Sequence variants of a minibinder against a clan AA aspartic protease

The target was the TIGR02281 family clan AA aspartic protease from a Deltaproteobacteria bacterium.

Target sequence: MRRLLALLGLAAALVATRGRADWSGVGGREVPLQGDGKTWTVRATLNGSVQGQFLLDTGATYCVISQGIARRLGLRTSGEHVTVVTANGQMSVPLVTIRYFDLGSNRARDVKAVVHDSVAPPLDGLLGLSFLNNFAYVIDAKQRVVRLRPGG

Starting binder sequence: MTERERRALEAAARLARELYGPDVEADFEGAEVAFEPEKVQVRLPFRADGEPEVAAFVFPRSDV

Predicted structure:
């Protein structure tokens, strides 16, 4: 009885007013999504300090970060490289490891990423399978959130 | 429906109950399941607190 009234009282603060994630007691698992239902972007924090906006791309094997993000993280791009196949052929891009990759309270460790300026500003890169495969997750388009559960 | 598809639907319903509450009523007839090399995606209609919902549930391939 009381929790139904509390949920109704929060309606003005959240467009997705009847979500039950808070009911389960799982705090901080929801991460806001921006986008139009066809494409989604999400804010992430890298190595505890560097923030960026990433395009959610469940088809990308690796996360992608811009050269600017790599510099802010202090990552060397002169080391290991990988070949990626594009519509225009192959290219060699630096492969780096991001120690902590956070979406809200959801942390993945040692996330492989390639360094390339493949997305237009204001986006900083792609959120790919090297992050996403650490979780089961739900894209809730109605409430415009992603909810993550550590993988198992 | 294949056994693999049934497992994916049950995994999605279980996660829906974890996230939306234990009284979730999943609609397997209206669901769509996609198997890809590294992931499984389930678009599942369901009811939570009597209200209709639909969400995309995504699992690592190894969870299914």
């Amino acid at each position: 009885m009381r929790r139904l009234l509390a949920l109704l009282g929060l309606a003005a603060a959240l467009v997705a007013t009847r979500g039950r994630a808070d009911w389960s007691g799982v705090g901080g698992r929801e991460v806001p999504l921006q986008g139009d239902g066809k494409t989604w972007t999400v804010r992430a924090t890298l190595n505890g300090s560097v923030q960026g906006q990433f395009l959610l791309d469940t088809g990308a094997t690796y996360c992608v970060i811009s050269q600017g993000i790599a510099r802010r993280l202090g990552l060397r791009t002169s080391g290991e490289h990988v070949t990626v196949v594009t519509a225009n052929g192959q290219m060699s891009v630096p492969l780096v490891t991001i120690r902590y990759f956070d979406l809200g309270s959801n942390r993945a460790r040692d996330v492989k990423a390639v360094v390339h300026d493949s997305v237009a500003p204001p986006l900083d890169g792609l959120l790919g399978l090297s992050f996403l495969n650490n979780f089961a997750y739900v894209i809730d388009a109605k409430q415009r959130v992603v909810r993550l559960r550590p993988g198992g | 429906m294949t056994e693999r598809e049934r497992r994916a639907l049950e995994a999605a319903a279980r996660l829906a109950r974890e996230l939306y509450g234990p009284d979730v009523e999943a609609d397997f007839e209206g669901a769509e399941v996609a198997f890809e090399p590294e992931k499984v995606q389930v678009r599942l209609p369901f009811r939570a607190d009597g209200e209709p919902e639909v969400a995309a549930f995504v699992f690592p391939r190894s969870d299914v």

All structures and binding changes described here were predicted by computation, not observed in experiments.

1. The first trial put tyrosine in place of Lys39 and aspartate in place of Ala56, on the binder's second and third strands. The starting design could not be placed reliably on the target, so neither original residue had assignable contacts. On this prediction, the pair would make binding much stronger. Tyr39 hydrogen-bonded to target Thr58 and lay against it and Leu129, while Asp56 formed a backbone hydrogen bond with the main chain of target Ile139. An aromatic anchor and strand pairing may together have settled the binder, although neither mutation was tested alone. Both were carried forward.

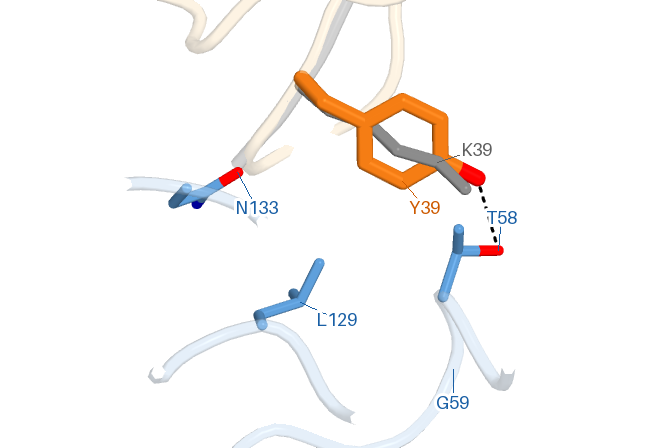
Tyrosine in place of Lys39 near target Thr58, Leu129 and Asn133, with the old side chain gray, the new one orange and target residues blue. Throughout, dashed lines are the polar contacts of just the one model drawn; the description keeps to bonds found in a majority of the models.

2. Glycine was put in place of Glu53, on the third strand, and glutamate in place of loop residue Asp63. Glu53 had formed a salt bridge with target Lys142 while lying near the like-charged Asp140, and Asp63 had hydrogen-bonded to the backbone of target Gly152. The binder was now predicted to bind far less readily. Gly53 made no lasting contact, whereas Glu63 kept the hydrogen bond and paired with target Arg149. The lost Lys142 bridge or a more flexible strand could have been responsible, but this trial did not separate the mutations.

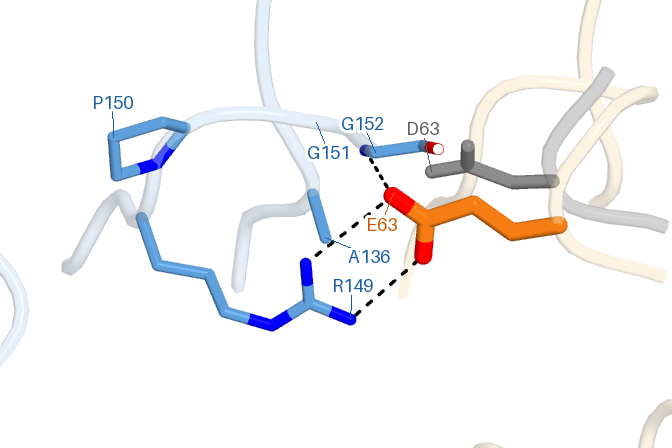
Glutamate in place of Asp63, with target Arg149, Gly151 and Gly152.

3. The third strand received tryptophan in place of Ala55 and isoleucine in place of Val58. Ala55 had only grazed target Val138, Ile139 and Asp140, while Val58 had rested on target Tyr137 and paired with its backbone. For this variant, the predicted affinity declined sharply. Trp55 reached target Val138, Asp140 and Arg147, and Ile58 added contact with target Ile139. However, the binder shifted, and its Tyr20 lost hydrogen bonds to target Asp140 and Arg147. The added bulk seemed to gain contacts at the expense of existing ones.

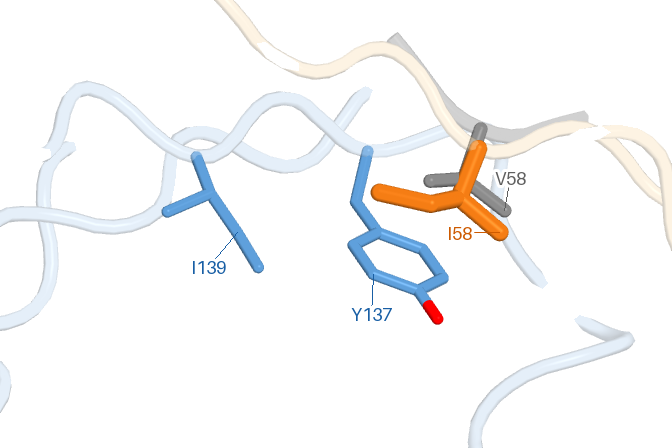
Isoleucine in place of Val58, with target Tyr137 and Ile139.

4. Glutamine was tried in place of Leu19, on the first helix, with leucine in place of Pro60, on the third strand. Leu19 had lain against target Val138 and Arg147, and Pro60 against target Asn133 and Phe135. The mutations were expected to leave the binder much less able to bind. No dependable placement emerged, so new contacts could not be assigned. Polarity at a packing position, loss of proline's backbone constraint, or both may have been the cause.

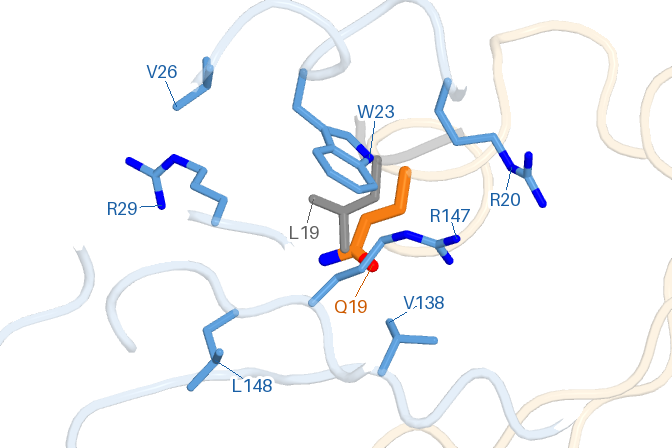
Glutamine in place of Leu19, with target Trp23, Val138 and Arg147.

5. Glutamate was tested alone in place of Asp63, which had hydrogen-bonded to the backbone of target Gly152. The variant's predicted affinity rose above that of the running best. Glu63 retained that bond, touched target Gly151 and formed a salt bridge with target Arg149, although binder Glu18 lost its own bridge to that arginine. The extra methylene probably let the carboxylate reach the positive charge. The mutation was carried forward, and the result pointed to Gly53 as the liability in trial 2.

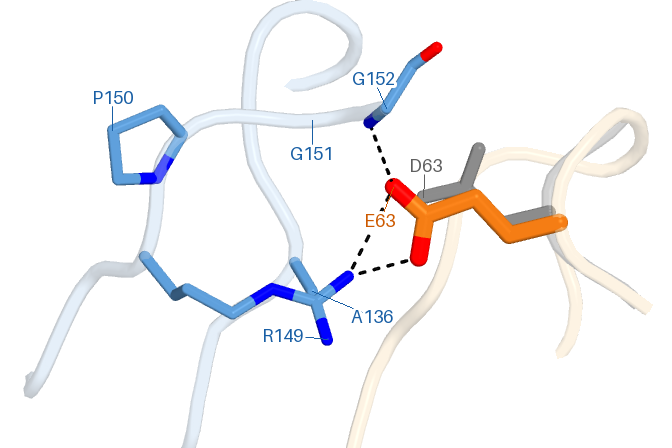
Glutamate in place of Asp63, beside target Arg149, Pro150, Gly151 and Gly152.

6. Tryptophan was tested alone in place of Ala55, which had made only slight contact with target Val138 and Ile139. On this prediction, the mutation would make binding weaker. Trp55 settled against target Val138, but the binder moved and, despite new contacts elsewhere, its Tyr20 again lost hydrogen bonds to target Asp140 and Arg147. The indole apparently could not be accommodated without disturbing the helix's contacts.

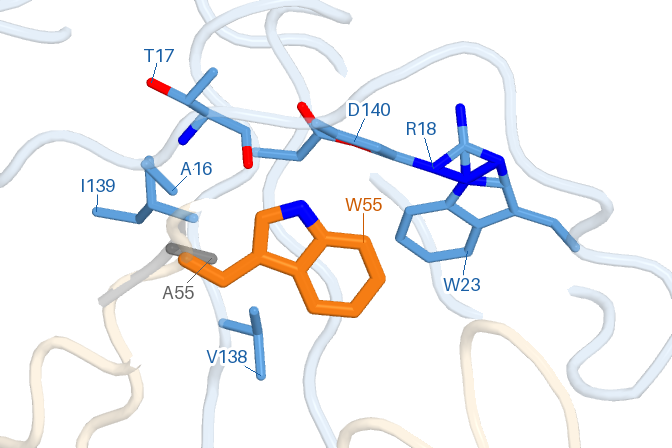
Tryptophan in place of Ala55, overlaid near target Trp23, Val138, Ile139 and Asp140.

7. Tyrosine was put in place of Leu15, on the first helix, and aspartate in place of Glu63. Leu15 had contacted target Ala136, Val138 and Arg149, and Glu63 had engaged target Arg149, Gly151 and Gly152. So modified, the binder was computed to bind much less readily. In a shifted pose, Tyr15 lay against target Trp23 instead, and Asp63 only brushed target Ala136 and Gly152. Reversing the mutation of trial 5 probably explained part of the loss, and the ring may also have fitted poorly where leucine had sat.

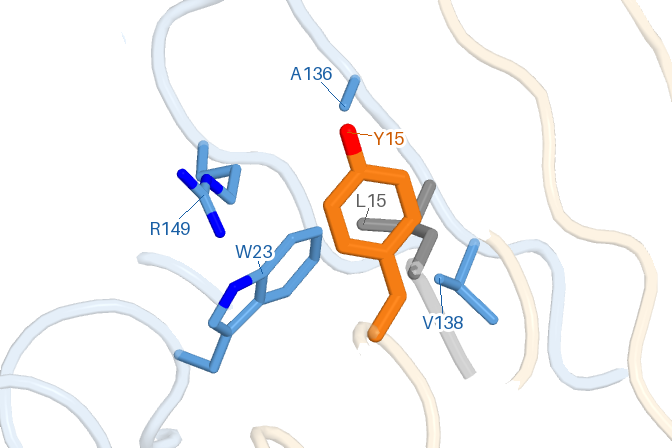
Tyrosine in place of Leu15, with target Trp23, Ala136, Val138 and Arg149.

8. This trial combined aspartate in place of Tyr39 with histidine in place of Pro52, on the third strand. Tyr39 had covered target Thr58 and Leu129, while Pro52 had scarcely reached target Lys142. The modelled affinity declined. Asp39 formed a salt bridge with target Arg3, His52 remained peripheral, and binder Glu38 lost its backbone hydrogen bond to target Asn133. The new charge pair plausibly failed to replace the aromatic packing, although an effect of His52 could not be excluded.

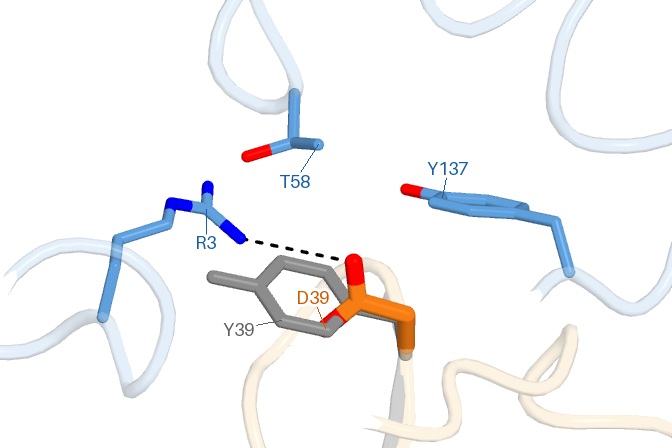
Aspartate in place of Tyr39, overlaid near target Arg3, Thr58 and Tyr137.

9. Glutamate was put in place of Val58, which had met target Tyr137 through both side-chain packing and a main-chain hydrogen bond. The mutation was predicted to leave the binder far less able to bind the target. The complex could no longer be modelled with confidence. Valine favors strands and tolerates burial, whereas a carboxylate is costly to remove from water, so this position probably needed a nonpolar side chain.

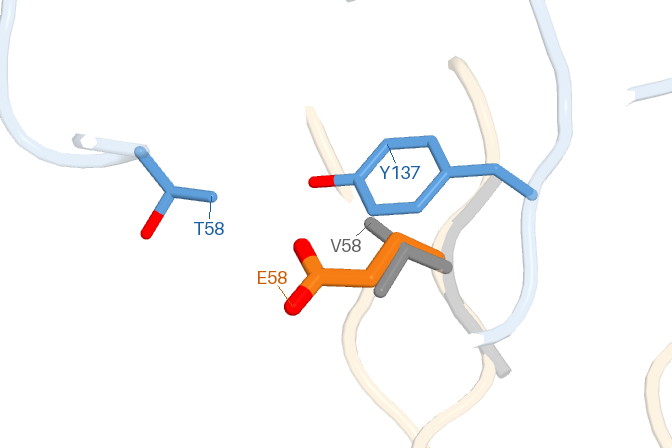
Glutamate in place of Val58, with target Thr58 and Tyr137.

10. Threonine was introduced in place of Glu53 and lysine in place of Ala55. In the running best, Glu53 had sat near the like charge of target Asp140, and Ala55 had skimmed target Val138 and Ile139. The variant's computed affinity sank far below that of the running best. Thr53 only grazed target Val15 and Ala16, while Lys55 touched target Val138 and bridged to Asp140. The binder shifted, its Leu15 and Leu19 left target Val138, and its Tyr20 lost the hydrogen bond to target Arg147. As in trial 6, a larger residue 55 may have dislodged the helix, though Thr53 could have contributed.

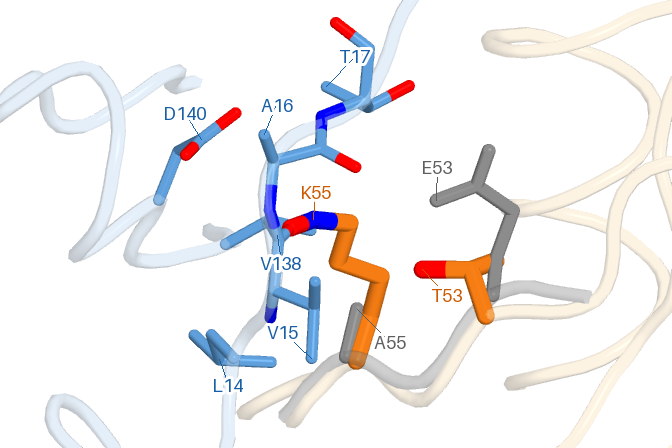
Lysine in place of Ala55 and threonine in place of Glu53, overlaid near target Val15, Ala16, Val138 and Asp140.

11. Methionine was put in place of Tyr20, on the first helix, and isoleucine in place of Phe57, on the third strand. Tyr20 had hydrogen-bonded to target Asp140 and Arg147, and Phe57 had rested on target Val138. On this prediction, the pair would weaken binding. The pose changed, with Met20 against target Trp23 and Val138, and Ile57 still on that valine. Methionine has no hydroxyl to reproduce tyrosine's polar contacts, a likely cost that was not separated from the loss of the Phe57 ring.

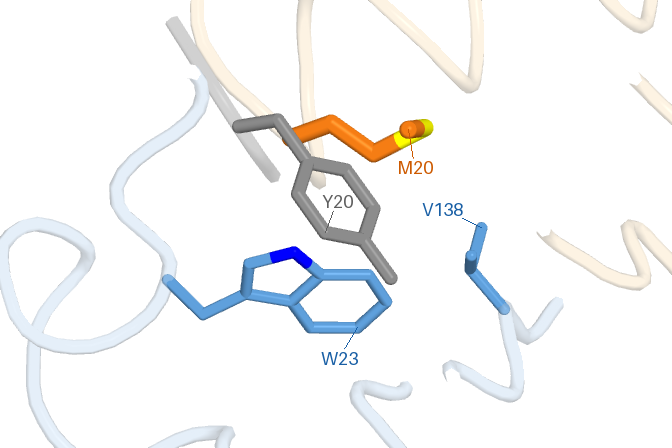
Methionine in place of Tyr20, overlaid near target Trp23 and Val138.

12. Valine was tried in place of Ala55, whose methyl group had lain at the edge of contact with target Val138 and Ile139. The binder was now expected to bind far less readily. Val55 pressed against target Val138, and binder Pro60 gained contact with target Ala136. These contacts did not explain the loss, although a tight space beside the paired strands would fit the results with tryptophan and lysine as well.

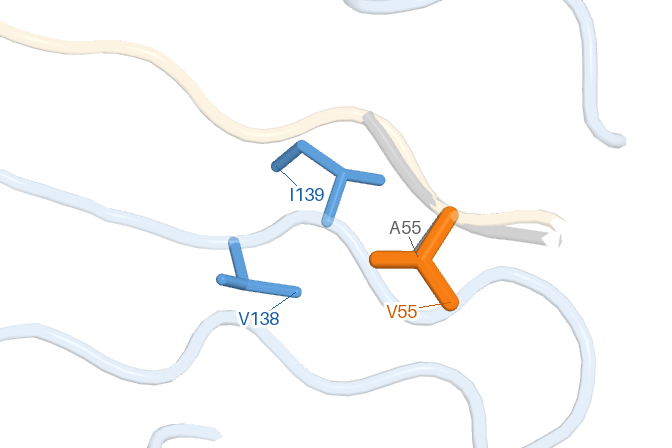
Valine in place of Ala55, overlaid near target Val138 and Ile139.

13. Phenylalanine was put in place of both Tyr20 and Asp56. Tyr20 had hydrogen-bonded to target Asp140 and Arg147, and Asp56 had paired with the backbone of target Ile139. For this variant, the predicted affinity fell steeply. No reliable bound arrangement was found. Removing the tyrosine hydroxyl may have been costly, consistent with trial 11, but a bulky nonpolar residue at position 56 could equally have disturbed the interface.

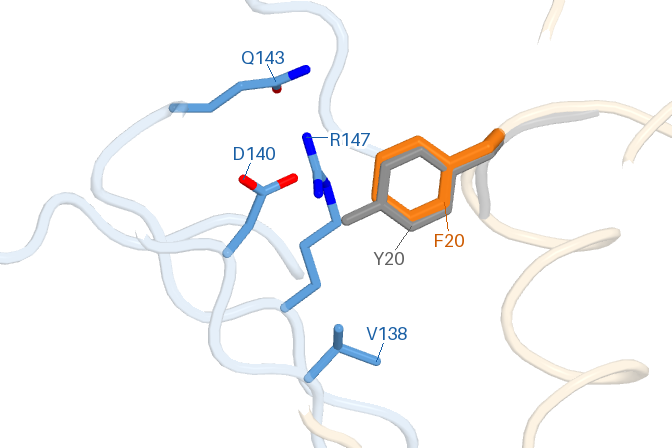
Phenylalanine in place of Tyr20, overlaid near target Val138, Asp140 and Arg147.

14. Arginine was tried in place of loop residue Glu38, with glutamate in place of Asp56. Glu38 had touched target Leu129 and made a backbone hydrogen bond to Asn133, and Asp56 had paired with target Ile139. The mutations were computed to leave the binder much less able to bind. Both new residues kept these contacts, which therefore offered no explanation. The charge reversal at position 38 or the longer side chain at position 56 may have been unfavorable.

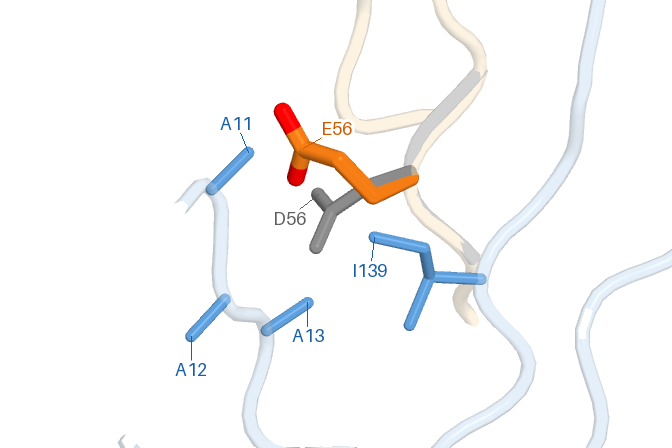
Glutamate in place of Asp56, overlaid near target Ala11, Ala12, Ala13 and Ile139.

15. Glycine was put in place of Tyr39 and phenylalanine in place of Val58. Tyr39 had lain across target Thr58 and Leu129, and Val58 against target Tyr137. The variant's predicted affinity dropped far below that of the running best. Phe58 preserved the backbone pairing with target Tyr137 and also reached Ile139, but Gly39 held no stable contact, and binder Glu38 lost its backbone bond to target Asn133. Loss of the aromatic anchor, as in trial 8, and crowding at position 58 were both plausible causes.

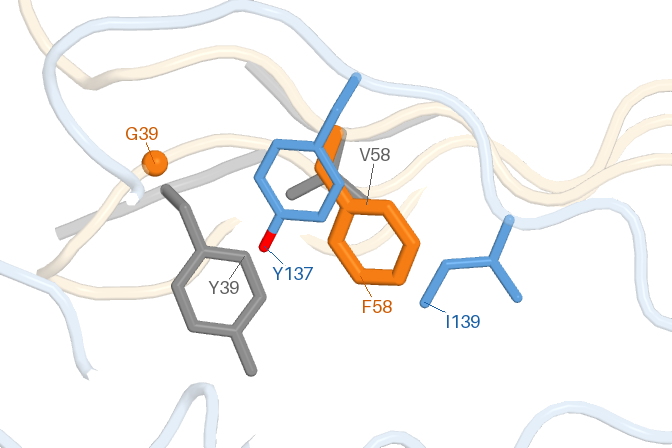
Phenylalanine in place of Val58 and glycine in place of Tyr39, overlaid with target Tyr137 and Ile139.

16. Leucine was put in place of Phe59, a third-strand residue that had rested on target Ala136. On this prediction, the mutation would make little difference to binding. Leu59 only brushed that alanine, while other contacts rearranged: binder Leu15 moved from target Val138 to Tyr137, binder Glu18 regained its bridge to target Arg149, and binder Glu38 left target Leu129. The ring thus appeared dispensable, but the running best kept Phe59.

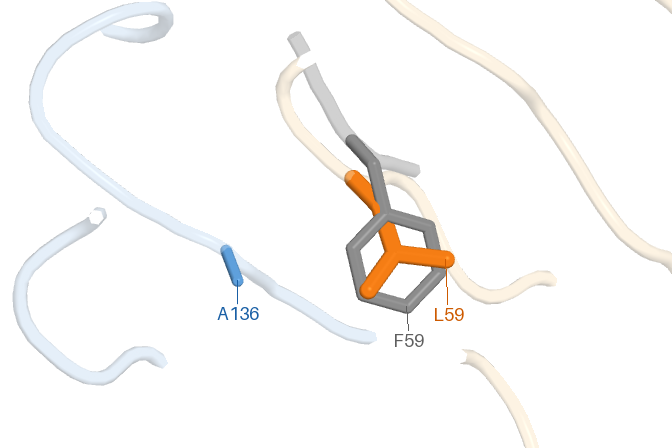
Leucine in place of Phe59, overlaid near target Ala136.

17. Phenylalanine was introduced in place of Leu19 and alanine in place of Glu51. Leu19 had contacted target Val138 and Arg147, whereas Glu51, on the third strand, had made no persistent contact. The binder was now predicted to bind more readily. Phe19 kept the leucine's partners and extended to target Leu148 and Arg149, while Ala51 stayed off the interface. In the adjusted pose, binder Glu18 bridged to target Arg149, and binder Leu15 exchanged target Val138 for Tyr137. Broader aromatic packing along the arginines was a plausible reason, although removing the charge at position 51 may also have helped. Both mutations were carried forward.

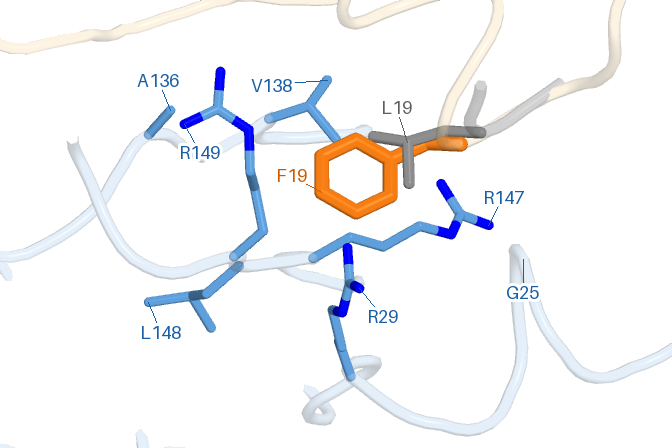
Phenylalanine in place of Leu19, with target Val138, Arg147, Leu148 and Arg149.

18. On this new background, valine was again put in place of Ala55, which had lightly touched target Val138, Ile139 and Asp140. The modelled affinity declined sharply. Val55 lay against target Val138, and binder Glu18 no longer packed against target Arg149. That small change hardly accounted for the loss, but the agreement with trial 12 supported the inference that position 55 had little room.

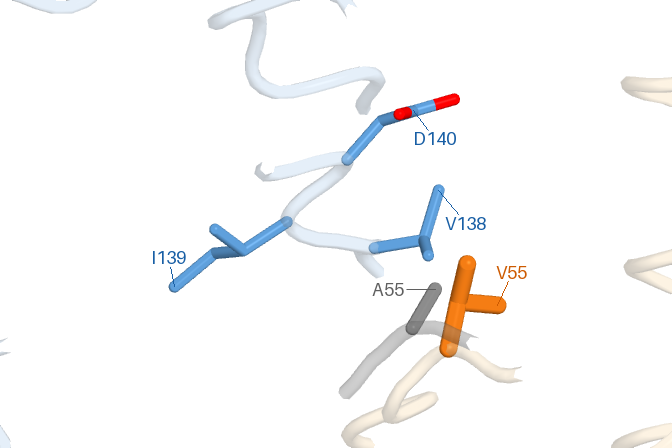
Valine in place of Ala55, with target Val138, Ile139 and Asp140.

19. Aspartate was put in place of Glu38, which had contacted target Leu129 and made a backbone hydrogen bond to Asn133. The mutation was expected to leave the binder about as able to bind as before. Asp38 preserved these interactions despite a shift in pose, suggesting that either acidic side chain could serve. The running best was unchanged.

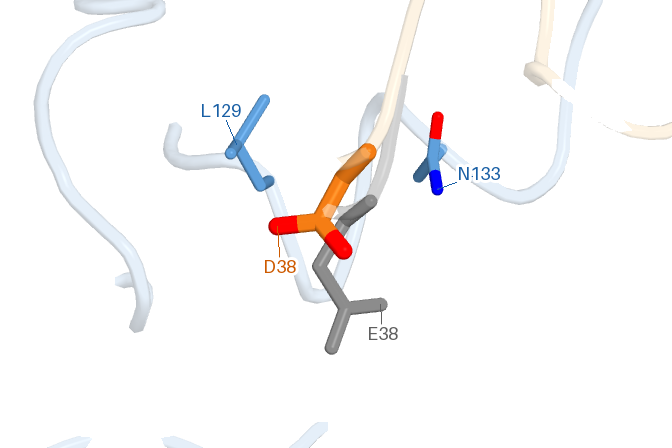
Aspartate in place of Glu38, with target Leu129 and Asn133.

The best design overall came from trial 17 and differed from the start by Phe19, Tyr39, Ala51, Asp56 and Glu63. It had a confidently modelled interface and was predicted to bind far better than the starting design.

Final binder sequence: MTERERRALEAAARLAREFYGPDVEADFEGAEVAFEPEYVQVRLPFRADGAPEVADFVFPRSEV

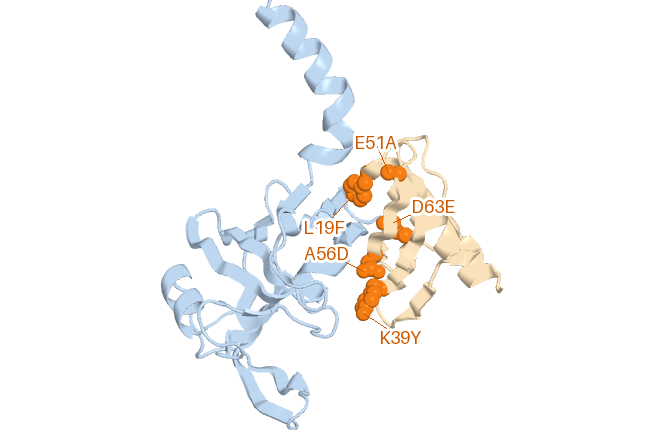
The whole final complex, with the target pale blue, the binder pale orange and side chains that differ from the start as orange spheres.

The predictions favored a binder whose third strand paired with the target's backbone, through Asp56 to target Ile139 and Val58 to target Tyr137. Along that strand they favored alanine at position 55 and a compact nonpolar residue at 58, supported by Phe57 on target Val138, Pro60 on target Asn133 and Phe135, and Glu53 opposite target Lys142. On the helix, the preferred set was Leu15 by target Ala136, an aromatic ring at 19 across target Val138 and Arg147 to Arg149, and Tyr20 hydrogen-bonding to target Asp140 and Arg147. Binder Tyr39 covered target Thr58 and Leu129, while binder Glu18 and Glu63 paired with target Arg149, with glutamate preferred over aspartate at 63. Aspartate at 38 and leucine at 59 were tolerated. The clearest things to avoid were a larger side chain at 55 and a negative charge at 58. Paired mutations also argued, less directly, against glycine at 53 and against replacing Tyr20, Tyr39 or Asp56.